# Mutating a minibinder against DnaJ

The target is the molecular chaperone DnaJ from Clostridium neonatale.

Target sequence: MFCSVKKYNTKDDIVYRFYLCERKRDKETGKIKCSDKLIISIPYDYMIDTHMLKAIRRAITRKCKEKGFDKDIYNDIVYDKFTNIRYDLLDLERKKQQEEAERRYKEEYQYQEYFNSFCSGNTTTNYTEEEKGYLKKIYRAAAAKLHPDIIKDDGAGMQFLNKLKEEWSI

Starting binder sequence: MGKMTEEEYEAYLDEMEERGIDNDELYILLDAAYDYGDTPVGRRYYRRFLELLRRLRREAERRRARR

Predicted starting complex, target first:
Amino acid sequence: MFCSVKKYNTKDDIVYRFYLCERKRDKETGKIKCSDKLIISIPYDYMIDTHMLKAIRRAITRKCKEKGFDKDIYNDIVYDKFTNIRYDLLDLERKKQQEEAERRYKEEYQYQEYFNSFCSGNTTTNYTEEEKGYLKKIYRAAAAKLHPDIIKDDGAGMQFLNKLKEEWSI
Amino acid sequence: MGKMTEEEYEAYLDEMEERGIDNDELYILLDAAYDYGDTPVGRRYYRRFLELLRRLRREAERRRARR
Repeated sequence: MFCSVKKYNTKDDIVYRFYLCERKRDKETGKIKCSDKLIISIPYDYMIDTHMLKAIRRAITRKCKEKGFDKDIYNDIVYDKFTNIRYDLLDLERKKQQEEAERRYKEEYQYQEYFNSFCSGNTTTNYTEEEKGYLKKIYRAAAAKLHPDIIKDDGAGMQFLNKLKEEWSI
Repeated sequence: MGKMTEEEYEAYLDEMEERGIDNDELYILLDAAYDYGDTPVGRRYYRRFLELLRRLRREAERRRARR
């Protein structure tokens, strides 16, 4: 007897269904008969939630008993499968987070390189009088929100804004 | 409300059996809420348990009313 798991997608959720499976050869026909019994359905979020391990183990034991598999060997077979699937999911989640962190780092580096080129003056062009008008409006709006009396940051925000104003030649 | 008492926990189990509510998520949430009690994690699970239970209570009542 072994545990099989199937991933099931609903419109709201991903659910993992755990089956206890038995294969018996029919002595009269020689054919193999398969018997699959659904034990428990566990949502994806619970598969990876460390706080639910104890509750899930207890639920597996209860469901095995309800389905007529009231022995520790059955509980252990299902829980071992759960643990294996959980580790695979956690490993996939870790890799996904690493890839996202690398992508964010590359994006931040590209943005900084673009911004430095824009602010360095090597590629900076003079703004038109209309564009300067917009920048003055932007400066005034930001200054109103970055005022040291309001934001209470010792003036760091306003100092940065004033540096930008100088770079804009307004 | 603080920690779920053993009496409350058993009362939920009895209600779920009596109403014919057989939902794996609901059982997992109940046990997790009981285990963690009056902690931020436990309160979160209890809230989710009550939300799901309300939905399943309505479904059980609809099943009874059709008979």

All structures and effects on binding here are computed, and none has been tested by experiment.

## Candidate 1

The first mutation puts glutamate in place of Tyr27, a residue of the binder's second helix that rests against target Arg62. Relative to the parent (the best design so far), it is predicted to leave complex formation about the same, so Tyr27 stays.

Glu27 forms salt bridges with target Arg62 and Lys63 but sits near the target's negative Glu66, and binder Glu25 loses its hydrogen bond to target Tyr46. These gains and costs may cancel.

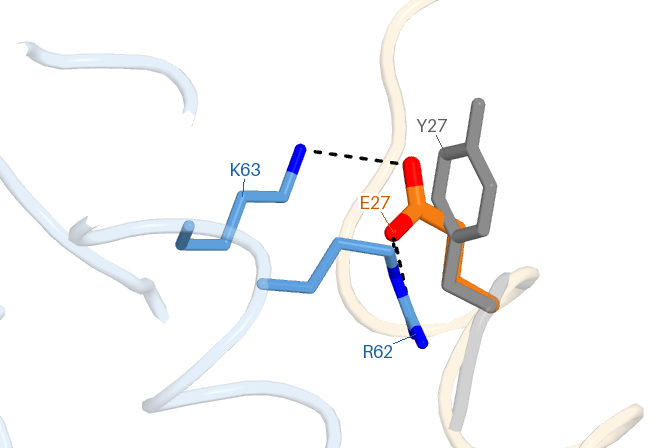
Glutamate (orange) in place of Tyr27 (gray), with target Arg62 and Lys63 in blue. The close-ups each come from a single predicted structure, whose polar contacts are dashed; the text follows the consensus of the predictions, so the two can differ.

## Candidate 2

Histidine goes in place of Tyr36, which reaches from the second helix to touch target His51 and hydrogen-bond to its backbone. In the model, this variant engages the target more strongly than the parent does, and His36 is carried forward.

Histidine makes the same contacts, so they do not explain the gain. Its smaller ring may sit more comfortably while supplying the hydrogen bond.

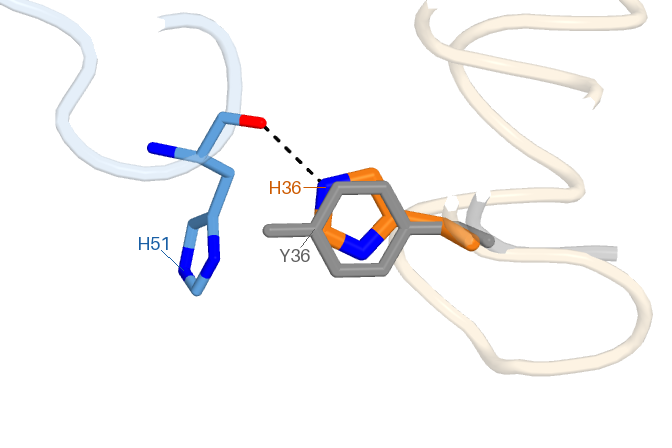
Histidine in place of Tyr36, beside target His51.

## Candidate 3

This candidate has glutamine in place of Ile28, a second-helix residue nestled against target Tyr46, Met52 and Ile56. The binding prediction is a large loss, and Ile28 stays.

The variant cannot be placed reliably on the target. A polar amide probably suits this hydrophobic patch poorly, since burying it means giving up hydrogen bonds to water.

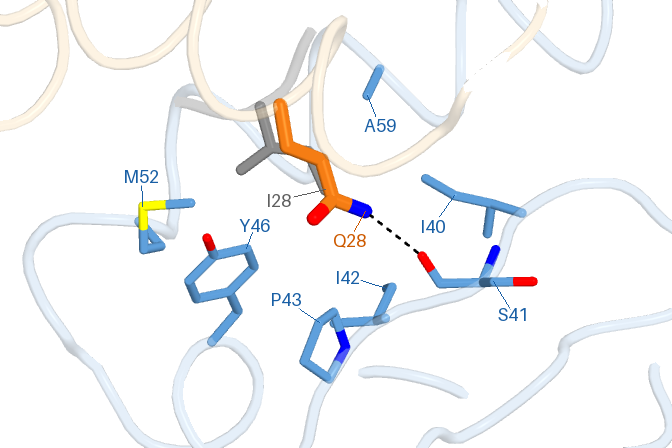
Glutamine in place of Ile28, with target residues including Tyr46, Met52 and Ala59.

## Candidate 4

Next comes phenylalanine in place of Glu25, which lies in the second helix against target Pro43 and Tyr46 and hydrogen-bonds to the latter. Relative to the parent, the mutation is predicted to strongly disfavor complex formation, and it is dropped.

No dependable model of the complex emerges. The rigid ring may be too bulky for the space beside those two target residues.

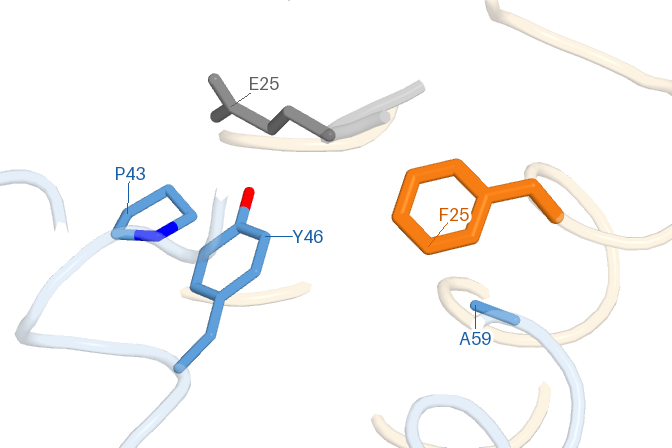
Phenylalanine in place of Glu25, overlaid on the parent complex, with target Pro43, Tyr46 and Ala59.

## Candidate 5

In the binder's third helix, arginine goes in place of Tyr45, which hydrogen-bonds to target Asp49 and leans on target His51 and Met52. This variant is expected to engage the target far less strongly than the parent, which is retained.

Its position on the target is uncertain. Arginine could in principle pair with an aspartate, but it likely cannot reproduce tyrosine's combination of aromatic surface and firmly positioned hydroxyl.

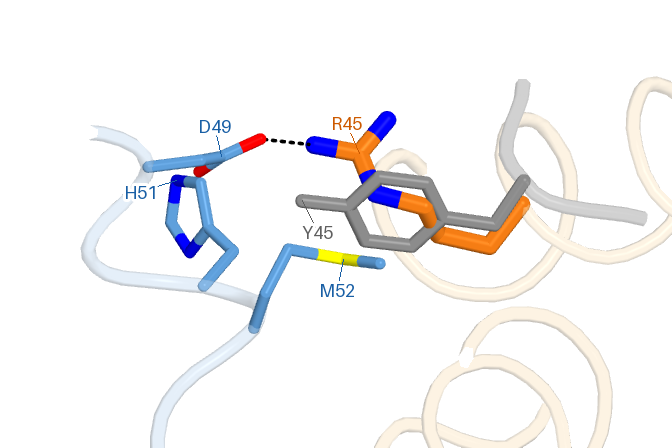
Arginine in place of Tyr45, with target Asp49, His51 and Met52.

## Candidate 6

Here leucine stands in place of Met4, a binder loop residue with no lasting target contact. The binding prediction is essentially no change, and Met4 stays.

Leucine finds no consistent partner either, as one might expect of a conservative swap away from the interface.

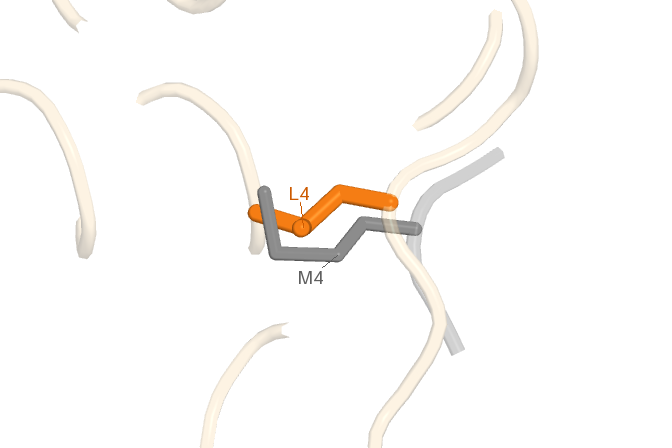
Leucine in place of Met4, with no target residue near enough to show.

## Candidate 7

Glycine goes in place of Ala32, a second-helix residue touching target Met52. Relative to the parent, the computed effect on complex formation is strongly unfavorable, so alanine is kept.

The model settles on no convincing arrangement. Losing the methyl group may hurt twice, by removing a hydrophobic contact and by loosening the helix that carries most of the interface.

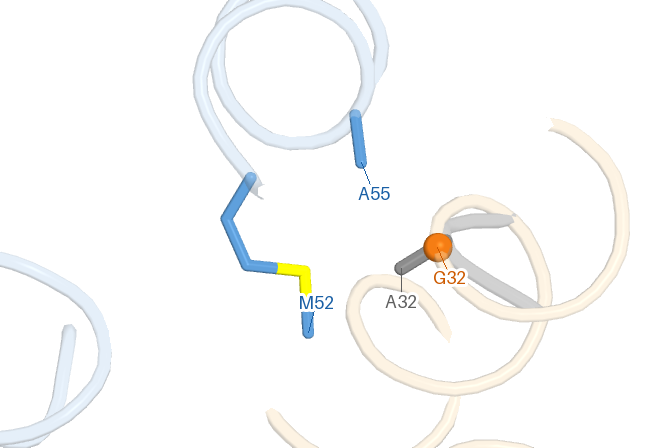
Glycine in place of Ala32, with target Met52 and Ala55.

## Candidate 8

This candidate carries tryptophan in place of Leu29, which meets target Tyr46 from the second helix. The variant is predicted to engage the target much more weakly than the parent, and it is set aside.

There is no trustworthy bound structure to inspect, but the large indole may crowd a spot that accommodates leucine.

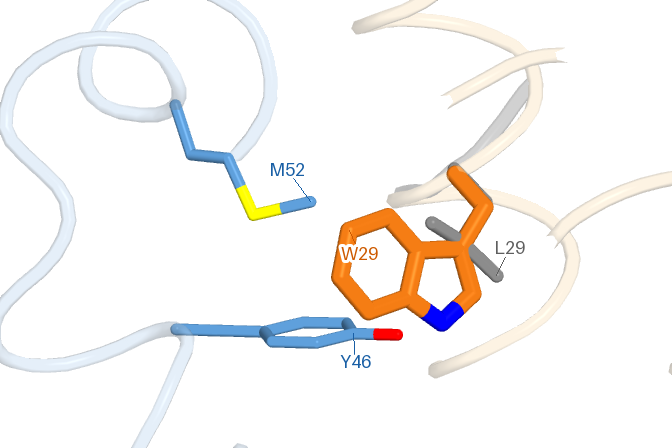
Tryptophan in place of Leu29, overlaid on the parent complex, with target Tyr46 and Met52.

## Candidate 9

Tryptophan goes in place of Asp22, a binder loop residue that forms a salt bridge with target Lys63 while lying near target Glu66. The computed result for binding is a large loss, and Asp22 stays.

Trp22 only grazes Glu66, and the salt bridge is gone. That charge pair appears to be worth more than both the relief from like-charge repulsion and a new contact between binder Ile28 and target Ala59.

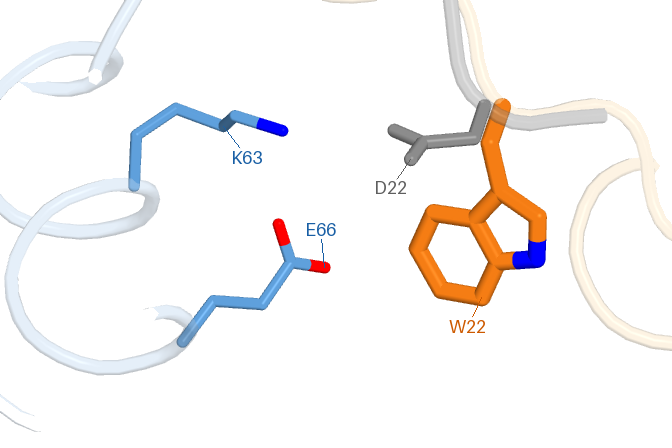
Tryptophan in place of Asp22, with target Lys63 and Glu66.

## Candidate 10

Threonine is tried in place of Glu25, the binder's contact with target Pro43 and Tyr46. Relative to the parent, it is expected to disfavor complex formation sharply, and it is not kept.

The binding mode is left unresolved. Threonine branches right next to the backbone, which may destabilize the helix or crowd the target at close range.

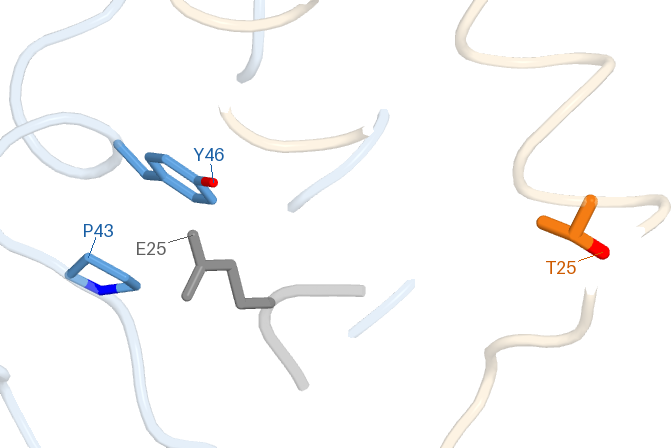
Threonine in place of Glu25, overlaid on the parent complex, with target Pro43 and Tyr46.

## Candidate 11

Leucine goes in place of Val41, a third-helix residue that touches target His51. The modeled variant engages the target more strongly than the parent does, so Leu41 joins His36 in the new parent.

Leu41 has the same partner. Its longer reach may give a snugger fit, and leucine generally suits helices better than valine, though the contacts alone establish neither explanation.

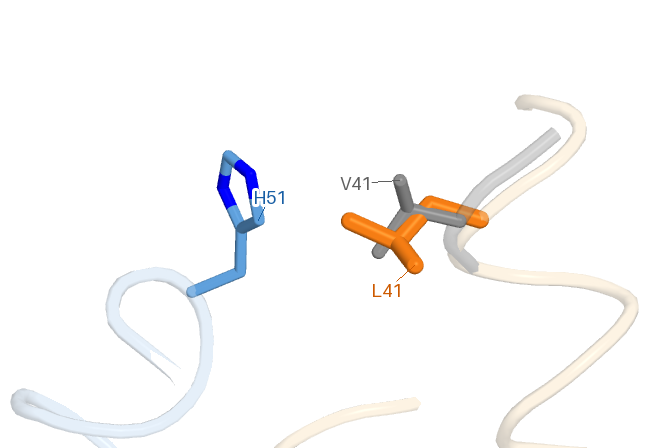
Leucine in place of Val41, beside target His51.

## Candidate 12

With Leu41 present, tyrosine returns in place of His36, which touches target His51 and hydrogen-bonds to its backbone. The binding prediction is a loss, and His36 stays.

Tyrosine keeps both interactions, but binder Ala32 loses contact with target Met52. The larger ring may hold this stretch of helix away from the target.

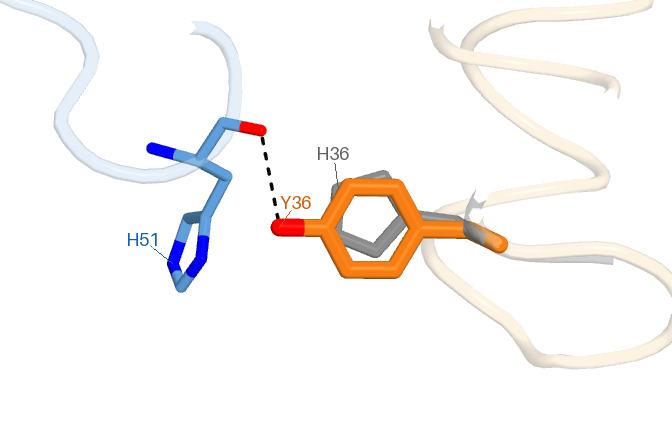
Tyrosine in place of His36, beside target His51.

## Candidate 13

In the binder's first helix, valine goes in place of Leu13, which just brushes target Arg62. Relative to the parent, predicted complex formation is about the same, and Leu13 is retained.

Valine makes no persistent target contact, suggesting that the original light touch contributes little.

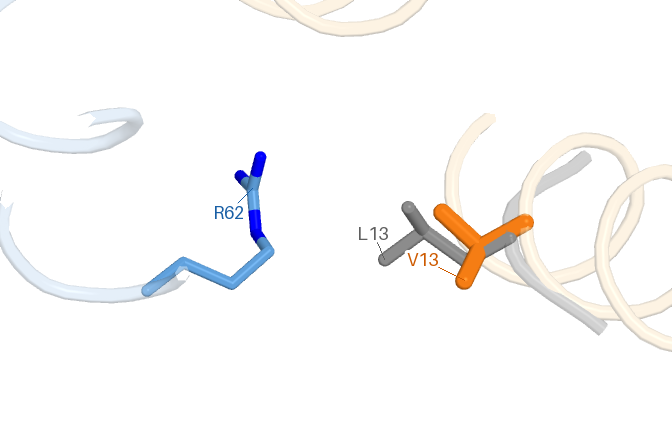
Valine in place of Leu13, with target Arg62.

## Candidate 14

This mutation puts lysine in place of Leu29, the binder residue resting on target Tyr46. The variant is computed to engage the target far less strongly than the parent, so leucine remains.

No reliable placement is found. A charge is probably costly in this hydrophobic setting, and together with the tryptophan result, this suggests a need for a nonpolar side chain of moderate size.

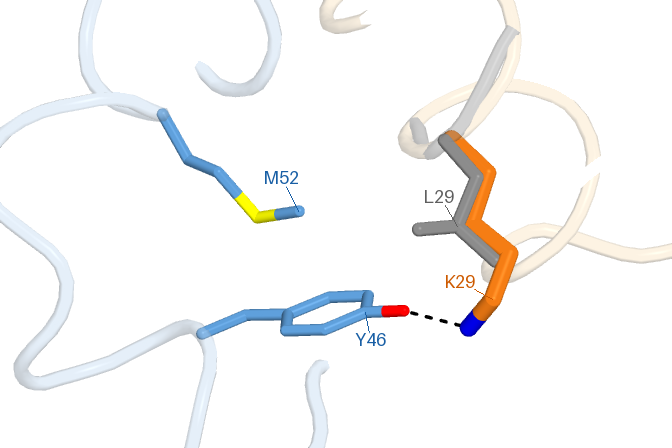
Lysine in place of Leu29, with target Tyr46 and Met52.

## Candidate 15

Alanine goes in place of Glu25, which contacts target Pro43 and Tyr46 and hydrogen-bonds to that tyrosine. The binding prediction is a gain, and Ala25 is carried forward.

Alanine still touches both residues and hydrogen-bonds to Tyr46 through its own backbone. Binder Ile28 now reaches target Ala59 and binder Leu29 reaches target Met52, while binder Tyr27 leaves target Arg62. A small, helix-favoring residue may let the helix settle onto the hydrophobic patch in a way that bulky phenylalanine and branched threonine do not.

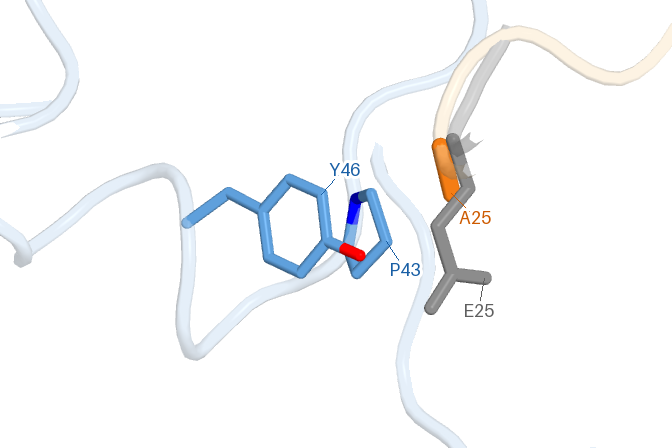
Alanine in place of Glu25, with target Pro43 and Tyr46.

## Candidate 16

Tyrosine again goes in place of His36, which in the Ala25 parent hydrogen-bonds to the backbone of target His51. Relative to this parent, the mutation is predicted to strongly disfavor complex formation, and His36 stays.

The binder shifts, and Tyr36 has no stable hold on the target. Binder Asp31 and Ala32 also lose touch with target Ala55 and Met52, respectively. The penalty exceeds that in candidate 12, perhaps because the fit adopted with Ala25 leaves less room for tyrosine. A mutation's cost can depend on what else has changed.

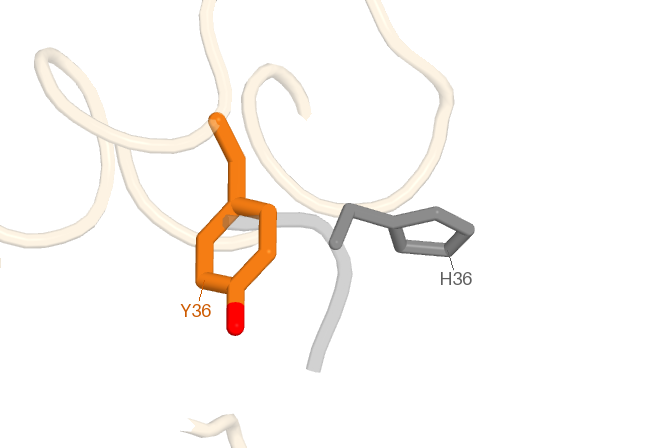
Tyrosine in place of His36, with the parent overlaid on the variant's position and no target residue near enough to show.

## The resulting design and what the target favors

The best design is candidate 15, with alanine in place of Glu25, histidine in place of Tyr36 and leucine in place of Val41. Its predicted binding is far better than the starting design's, and its interface is modeled with confidence.

Final binder sequence: MGKMTEEEYEAYLDEMEERGIDNDALYILLDAAYDHGDTPLGRRYYRRFLELLRRLRREAERRRARR

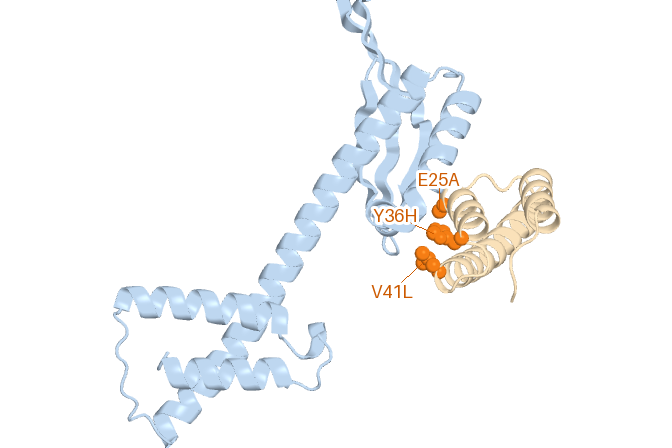
The final complex, with the target pale blue, the binder pale orange and the mutated side chains Ala25, His36 and Leu41 as orange spheres.

The predictions favor a compact hydrophobic face on the binder's second helix. Ile28 covers target Tyr46, Met52, Ile56 and Ala59, with binder Leu29 alongside. Alanines at binder positions 25 and 32 flank them, the first against target Pro43 and Tyr46 and the second against target Met52.

Acidic binder residues border this face. Asp22 and Asp24 pair with target Lys63, and Asp31 and Asp35 with target Arg58, though only Asp22 is probed by mutation. Around target His51, the models prefer histidine at binder position 36 for the backbone hydrogen bond, leucine at 41 for nonpolar contact, and tyrosine at 45, which also hydrogen-bonds to target Asp49.

Changes at binder positions 4, 13 and 27 make little predicted difference. The predictions argue against bulky aromatics at 22, 25 or 29, threonine at 25, polar or charged side chains at 28 or 29, glycine at 32, tyrosine at 36 and arginine at 45.